Side-chain swaps in a nanobody against the E4 A U-box

The target is the U-box domain of ubiquitin conjugation factor E4 A from Pongo abelii.

Target sequence: DACDEFLDPIMSTLMCDPVVLPSSRVTVDRSTIARHLLSDQTDPFNRSPLTMDQIRPNTELKEKIQRWLAERKQQ

Starting nanobody, numbered sequentially along the chain: QVQLVESGGGLVQPGGSLRLSCAASGFSVRKNSMTWVRQAPGKGPEWIATILRDGTINYDDSTKGRFTISRDNAKNTLYLQMTSLKPEDTALYYCAKIGLPPGGSGFPGYQYRGPGTQVTVSS

A model of the two together, with the target as the first chain:
């Protein structure tokens, strides 16, 4: 089972491309926030204004997820 | 069947403390992103803090250091401990579950929220 840290906090699916929302500081999957921003240009956690160019990759978490996936393939 | 009920509000003097509770039923607080929000009369909602299912906590800067979000998973209850209260903290405080609308389509937001508990800070 995937660690709770690796799951998108909205969709509860494993994140492929974790990104940080600058205002709420929550990490979500890029696809989740990209879909949300198509209709509502806000951070879904605190409703602060948000546009796609303001999100930043969470490379540390992405690497943790990729390492975890590689370990599962070796088993 | 989903219900959130806040309690613990009241009248308190500046500098005082209060602990708010949010009792949840119909879903597990442990498995969901939970949020405290406040709204003063005539103003829009103001986010306070979020606790994620993995236990990660994020605070709005305006109340950071004075307000603490926590949860008791056995009691399925969310808490907000407030200290050093100021008159500008006067508001209706409510908890919310982050999620998608029923049916799984649409966009994330405050899927469920409670009716709130009033906090009034006044001498």
């Amino acid at each position: 089972d995937a660690c709770d840290e690796f799951l998108d906090p909205i969709m509860s699916t494993l994140m492929c491309d974790p990104v940080v929302l600058p205002s709420s500081r929550v990490t979500v999957d890029r696809s989740t926030i990209a879909r949300h921003l198509l209709s509502d240009q806000t951070d879904p956690f605190n409703r602060s204004p948000l546009t796609m160019d303001q999100i930043r990759p969470n490379t540390e978490l992405k690497e943790k997820i990729q390492r975890w996936l590689a370990e599962r393939k070796q088993q | 069947q989903v219900q959130l009920v806040e309690s613990g509000g009241g009248l308190v003097q500046p500098g005082g403390s209060l602990r708010l509770s949010c009792a949840a039923s119909g879903f597990s607080v442990r498995k969901n992103s939970m949020t405290w929000v406040r709204q003063a009369p005539g103003k829009g909602p103001e986010w306070i803090a979020t606790i994620l299912r993995d236990g990660t906590i994020n605070y709005d800067d305006s109340t950071k250091g004075r307000f603490t979000i926590s949860r008791d998973n056995a009691k399925n209850t969310l808490y907000l401990q407030m200290t050093s209260l100021k008159p500008e903290d006067t508001a209706l405080y409510y908890c919310a579950k982050i999620g998608l609308p029923p049916g799984g389509s649409g966009f994330p937001g405050y899927q469920y929220r409670g009716p709130g508990t009033q906090v009034t800070v006044s001498s």

All structures and binding outcomes here are computed predictions, and none has been checked by experiment.

What happens when the binder's Ile98, which rests against target Phe45, is swapped to Leu?

Result: Predicted affinity decreases, and the starting nanobody remains the parent sequence. The mutant cannot be placed reliably on the target, so a need for isoleucine's particular branching is only a guess.

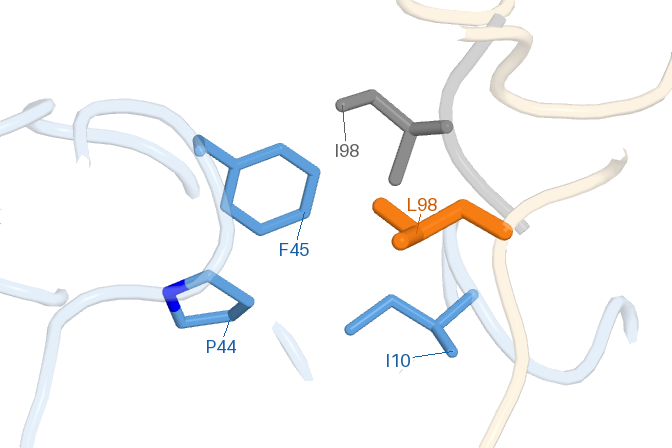
Ile98 to Leu, with the old side chain in gray, the new one in orange, and target Ile10, Pro44 and Phe45 in blue. Dashes in these pictures mark polar contacts in a single prediction; the description keeps to bonds found in a majority of the models.

Binder Asp54 in CDR2 lies against target Asp4 and Glu5. What does Asp54 to His do?

Result: Predicted affinity is about the same, and the swap is not kept. Histidine touches the same acidic pair, while binder Arg53 loses its packing against target Asp4, perhaps offsetting any relief of charge repulsion.

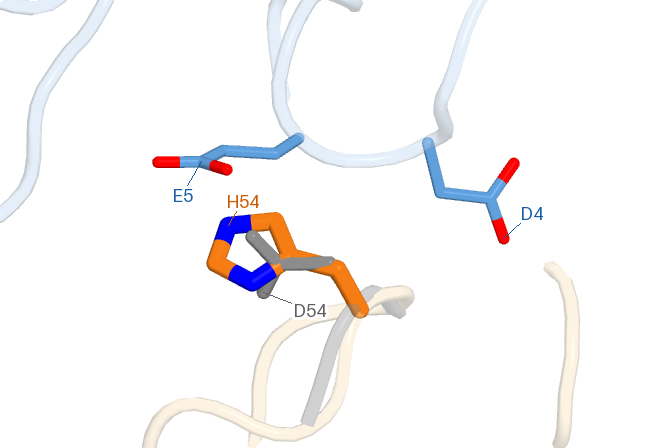
Asp54 to His, beside target Asp4 and Glu5.

In CDR3, binder Leu100 contacts target Met11. How does Leu100 to Asn fare?

Result: The mutant is a poorer predicted binder, with no dependable pose. A polar amide probably suits the greasy methionine less well than leucine does.

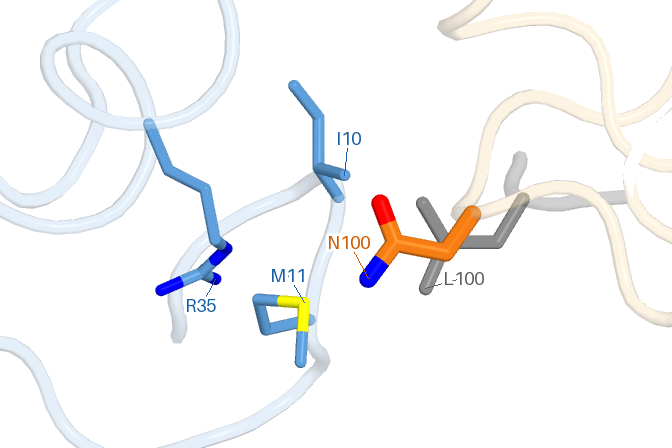
Leu100 to Asn, with target Ile10, Met11 and Arg35.

Binder Asn58 sits against target Arg25. What is the effect of Asn58 to Leu?

Result: Predicted affinity increases, and this mutant becomes the parent sequence. Leu58 only grazes target Ser24, Val26 and Phe45, but binder Pro45 now meets target Arg47, and binder Thr50 hydrogen-bonds to the backbone of target Phe45. The benefit may therefore be indirect.

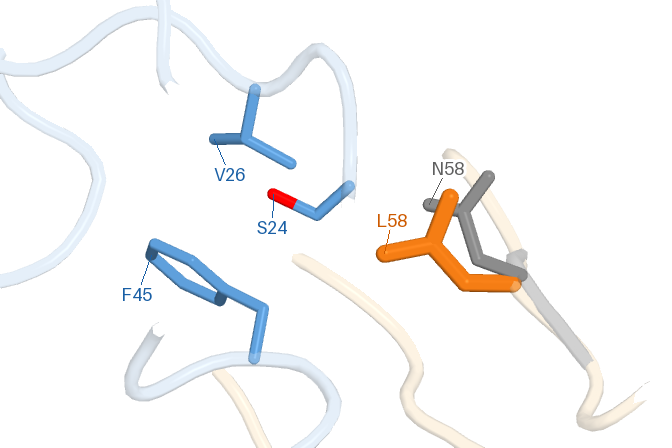
Asn58 to Leu near target Ser24, Val26 and Phe45, with the old binder overlaid on the new pose.

Binder Tyr110 leans on target Arg47. What follows from Tyr110 to Val?

Result: The predicted effect is positive, and Val110 joins the parent sequence. Valine hardly reaches that arginine, but the backbones of binder Pro108 and Gly109 gain hydrogen bonds to target Arg47 and Asp40, respectively, and binder Leu100 reaches target Ile10. Removing the ring may let CDR3 settle closer.

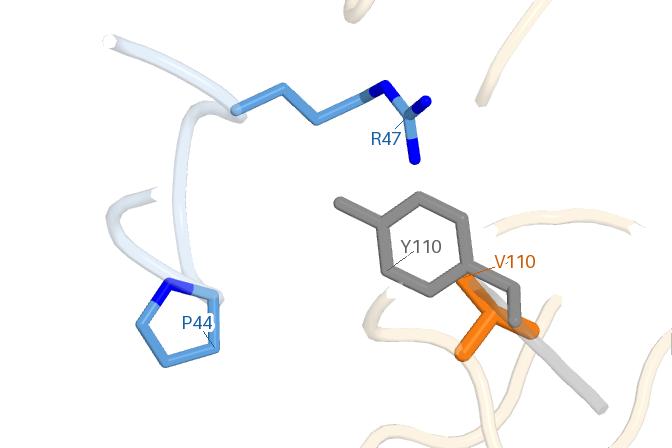
Tyr110 to Val, with target Pro44 and Arg47.

Binder Leu100 now touches target Ile10, Met11, Arg35 and His36. How does the interface respond to Leu100 to Phe?

Result: Predicted affinity decreases sharply. The ring trades target His36 for Thr32, both new CDR3 backbone bonds vanish, and binder Thr50 stops packing against target Phe45. The extra bulk probably displaces the loop.

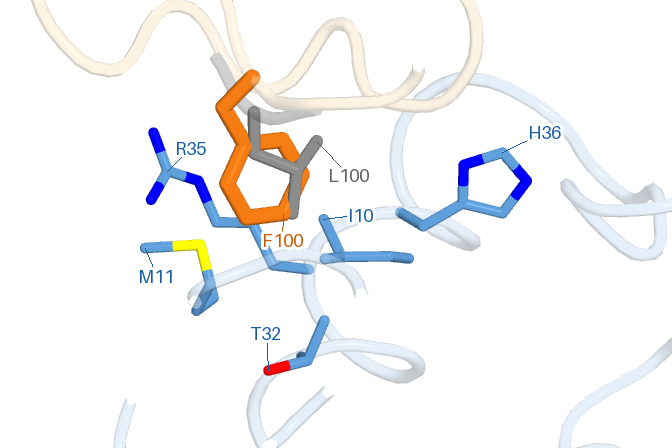
Leu100 to Phe, among target Ile10, Met11, Thr32, Arg35 and His36.

In CDR1, binder Ser33 hydrogen-bonds to the backbone of target Pro9. Does Ser33 to Thr change anything?

Result: The mutant is expected to be a much weaker binder. Threonine keeps the bond and touches target Phe45, but binder Thr50, Arg53 and Ile98 lose their packing against target Phe45, Pro9 and Pro44, respectively. The added methyl seems to crowd its neighbours.

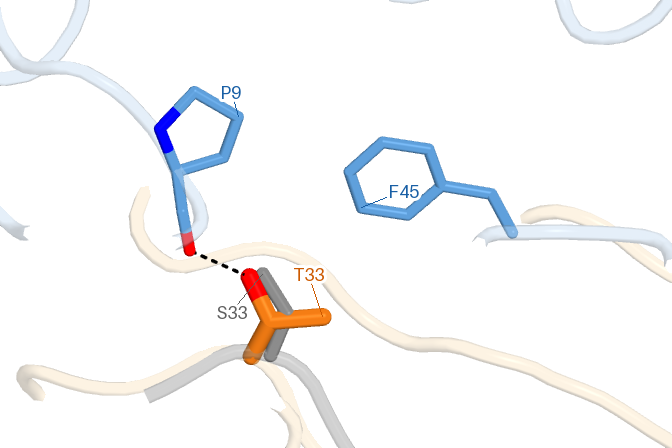
Ser33 to Thr, with target Pro9 and Phe45.

Binder Thr50 presses against target Phe45 and hydrogen-bonds to its backbone. What about Thr50 to Ile?

Result: The predicted effect is strongly negative, and no trustworthy pose emerges. Isoleucine lacks the hydroxyl, so loss of the hydrogen bond is a plausible cause.

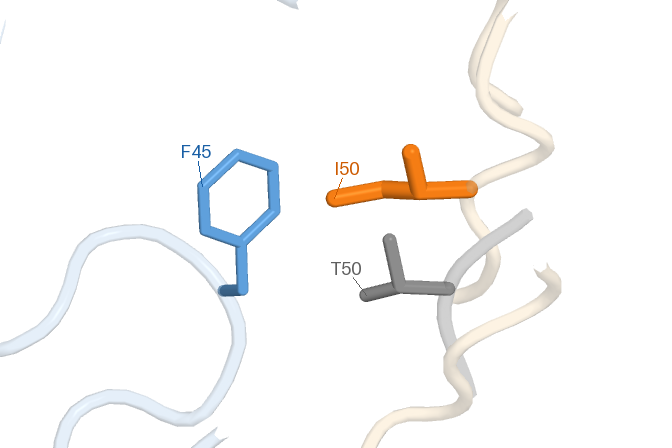
Thr50 to Ile, beside target Phe45.

Binder Pro108 touches target Asp40, and its backbone bonds to target Arg47. What does Pro108 to Asn bring?

Result: This is a poorer predicted binder. Asparagine hydrogen-bonds to both residues and binder Phe107 meets target Pro44, yet binder Gly109 loses its bond to target Asp40. Proline's rigidity may matter more than added polar contacts.

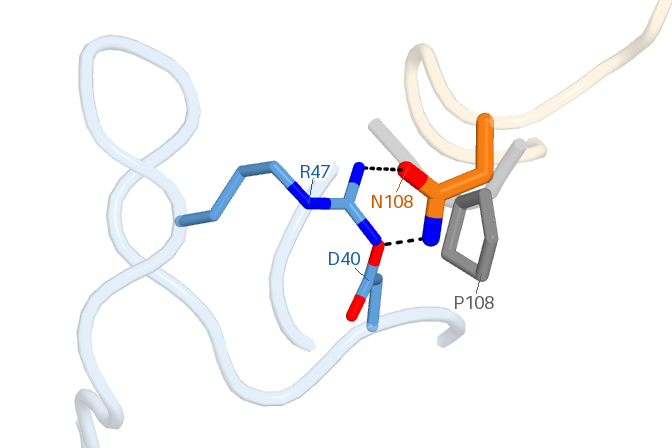
Pro108 to Asn, with target Asp40 and Arg47.

With the same proline beside target Asp40 and Arg47, how does Pro108 to Glu compare with the parent sequence?

Result: Predicted affinity decreases greatly. Glutamate scarcely touches target Asp40, the bond from binder Gly109 is lost again, and packing against target Pro44 and Phe45 thins. Repulsion between the acids may compound the loss of proline.

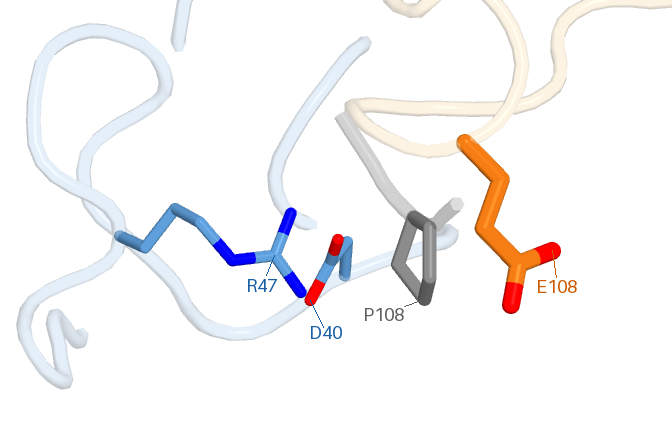
Pro108 to Glu, with target Asp40 and Arg47.

Binder Gly109 bonds to target Asp40 through its backbone. What comes of Gly109 to Ala?

Result: The predicted effect is roughly neutral, and glycine stays. In a shifted pose, alanine contacts target Ile10, Pro44 and Phe45, with a backbone bond to that proline. Binder Ser33 and Trp47 lose their hydrogen bonds to the target backbone, so gains and losses may cancel.

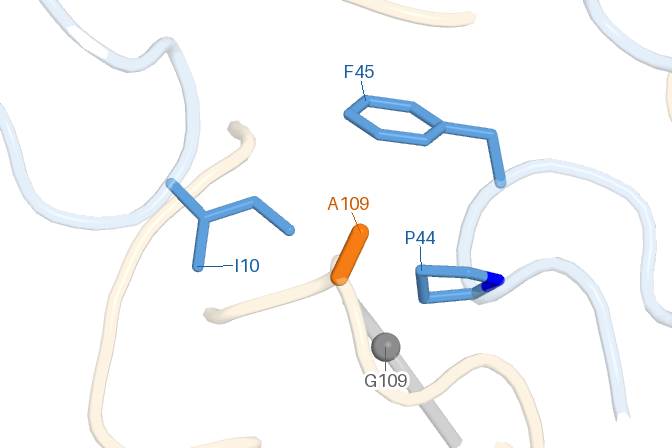
Gly109 to Ala near target Ile10, Pro44 and Phe45, with the old binder overlaid on the new pose.

Binder Leu100 nestles among target Ile10, Met11, Arg35 and His36, while binder Phe107 just brushes target Arg47. What if Leu100 to Phe is paired with Phe107 to Glu?

Result: The pair makes a far poorer predicted binder, with no reliable placement. Phe100 alone was already costly, so the part played by glutamate is unclear.

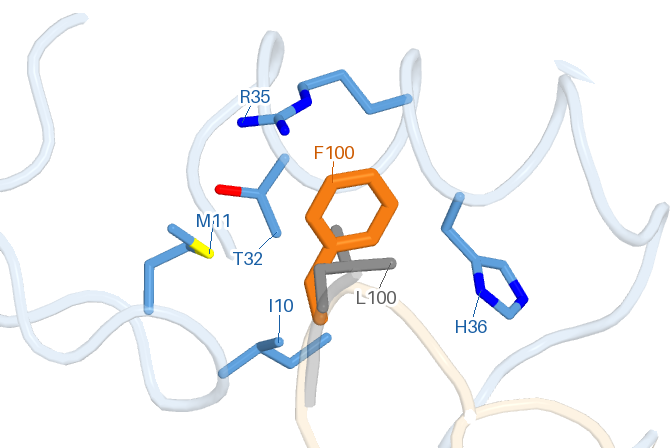
Leu100 to Phe, with target Ile10, Met11, Thr32, Arg35 and His36.

Binder Asp54 and Pro102 make only glancing contact with target Asp4 and Ser39, respectively. How do Asp54 to Ser and Pro102 to Ser fare together?

Result: Predicted affinity increases greatly, and both swaps enter the parent sequence. Ser54 skims target Asp4, Ser102 skims target His36, Ser39 and Asp40, and binder Pro108 stops packing against target Asp40. These contacts do not explain the gain. Less charge repulsion or a freer loop could contribute, but neither swap can be credited alone.

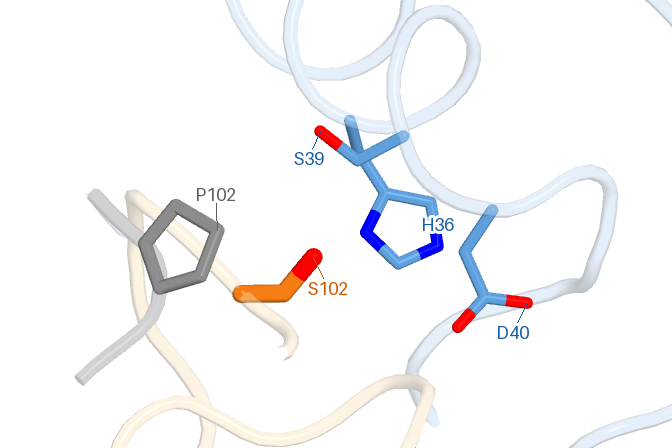
Pro102 to Ser, with target His36, Ser39 and Asp40.

Binder Leu52 lies against target Val26 and Phe45, and binder Gly99 lightly touches target Ile10. What do Leu52 to Val and Gly99 to Ala do together?

Result: Predicted affinity is essentially unchanged, and neither swap is kept. Both positions retain their partners. Elsewhere, contacts seem to trade evenly, with the backbone bond to target Arg47 passing from binder Pro108 to Gly106.

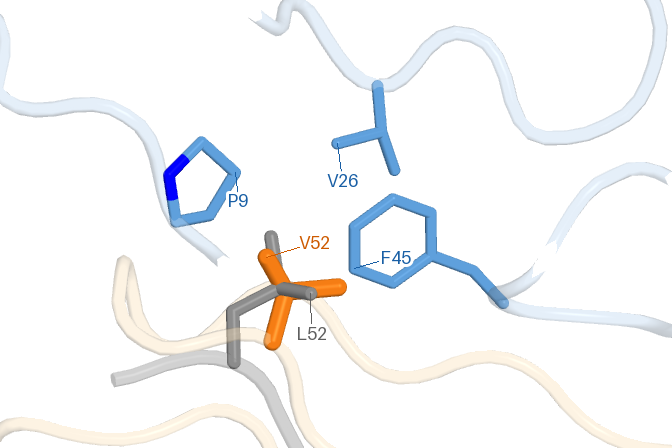
Leu52 to Val, with target Pro9, Val26 and Phe45.

In the current parent sequence, Leu100 contacts target Met11, Thr32, Arg35 and His36. How does Leu100 to Phe behave in this setting?

Result: A much weaker binder is again expected. The ring keeps those partners and adds target Ile10, but binder Gly109 loses its bond to target Asp40, and binder Val37 parts from target Arg47. As before, bulk appears to disturb the loop.

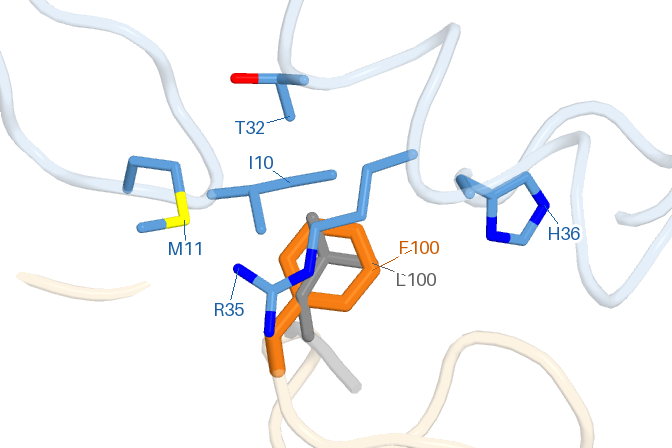
Leu100 to Phe, beside target Ile10, Met11, Thr32, Arg35 and His36.

Binder Ile98 touches target Ile10, Pro44 and Phe45, and binder Gly109 bonds to target Asp40. What is the outcome of Ile98 to Tyr with Gly109 to Trp?

Result: The predicted effect is large and negative. The pose shifts, with Tyr98 keeping only target Phe45, and Trp109 meeting target Ile10, His36 and Pro44 and hydrogen-bonding to the histidine. Binder Val37 and Trp47 come away from target Arg47, suggesting that the added bulk unseats the framework.

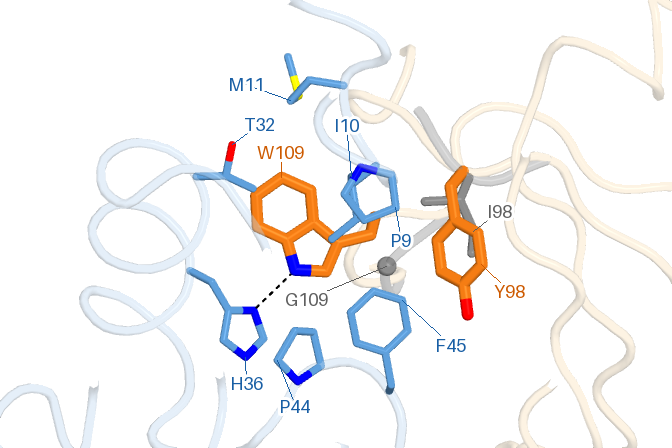
Ile98 to Tyr and Gly109 to Trp near target Ile10, His36, Pro44 and Phe45, with the old binder overlaid on the new pose.

Binder Arg53 forms a salt bridge with target Asp4, rests on target Pro9 and hydrogen-bonds to target Ser12. Where does Arg53 to Asn lead?

Result: Predicted affinity decreases. Of those contacts only the proline remains, presumably because asparagine lacks arginine's reach and charge.

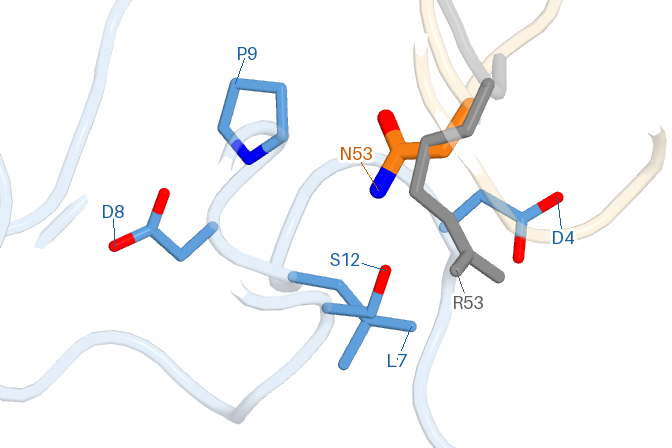
Arg53 to Asn, with target Asp4, Pro9 and Ser12.

Binder Phe107 has only slight contact with target Arg47. What happens with Phe107 to Arg?

Result: The mutant is a far poorer predicted binder. Arg107 lies against target Ser39, binder Val37 and Pro108 lose their hold on target Arg47, and binder Leu100 leaves target His36. A positive charge near the target's arginine may be responsible.

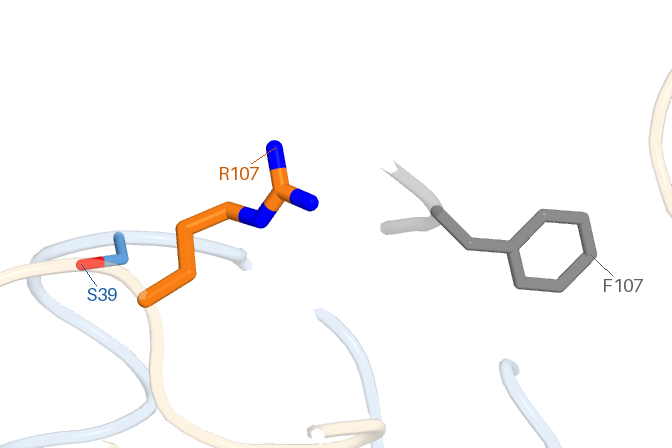
Phe107 to Arg near target Ser39, with the old binder overlaid on the new pose.

The best design carries Asp54 to Ser, Asn58 to Leu, Pro102 to Ser and Tyr110 to Val. It is expected to be a much stronger binder than the starting nanobody, and its interface is modelled with confidence.

Final sequence: QVQLVESGGGLVQPGGSLRLSCAASGFSVRKNSMTWVRQAPGKGPEWIATILRSGTILYDDSTKGRFTISRDNAKNTLYLQMTSLKPEDTALYYCAKIGLPSGGSGFPGVQYRGPGTQVTVSS

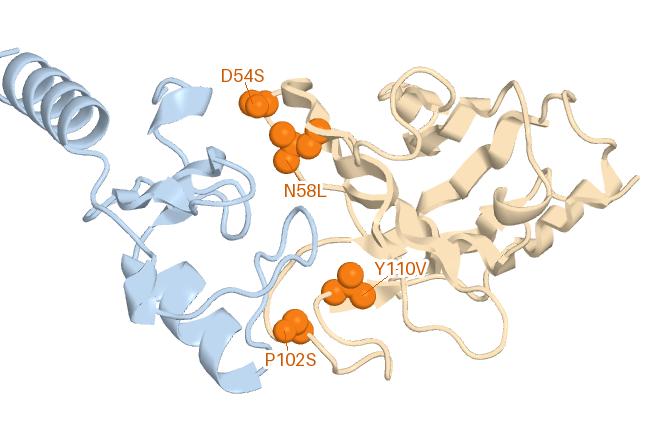
The final complex, with the target in pale blue, the binder in pale orange and the side chains that differ from the start as orange spheres.

The predictions favor medium-sized aliphatic side chains on the target's hydrophobic surface: binder Ile98 on target Ile10, Pro44 and Phe45, binder Leu100 between target Met11 and the helix bearing His36, and binder Leu52, or perhaps valine, on target Val26 and Phe45. They also favor small hydroxyl residues at binder positions 33 and 50 to bond with the target backbone, and a long, positive side chain at 53 to reach target Asp4.

In the binder's framework, Val37 and Trp47 support target Arg47, while the backbones of binder Pro108 and Gly109 bond to target Arg47 and Asp40. Around these contacts, the predictions prefer leucine at binder position 58, valine at 110 and the serine pair at 54 and 102, although all touch the target only lightly. They disfavor extra bulk at binder positions 33 and 100, asparagine at 53 or 100, isoleucine at 50, leucine at 98, arginine at 107, polar replacements for Pro108, and large rings at 98 and 109 together. A new local contact seldom improves predicted binding when it costs established ones nearby.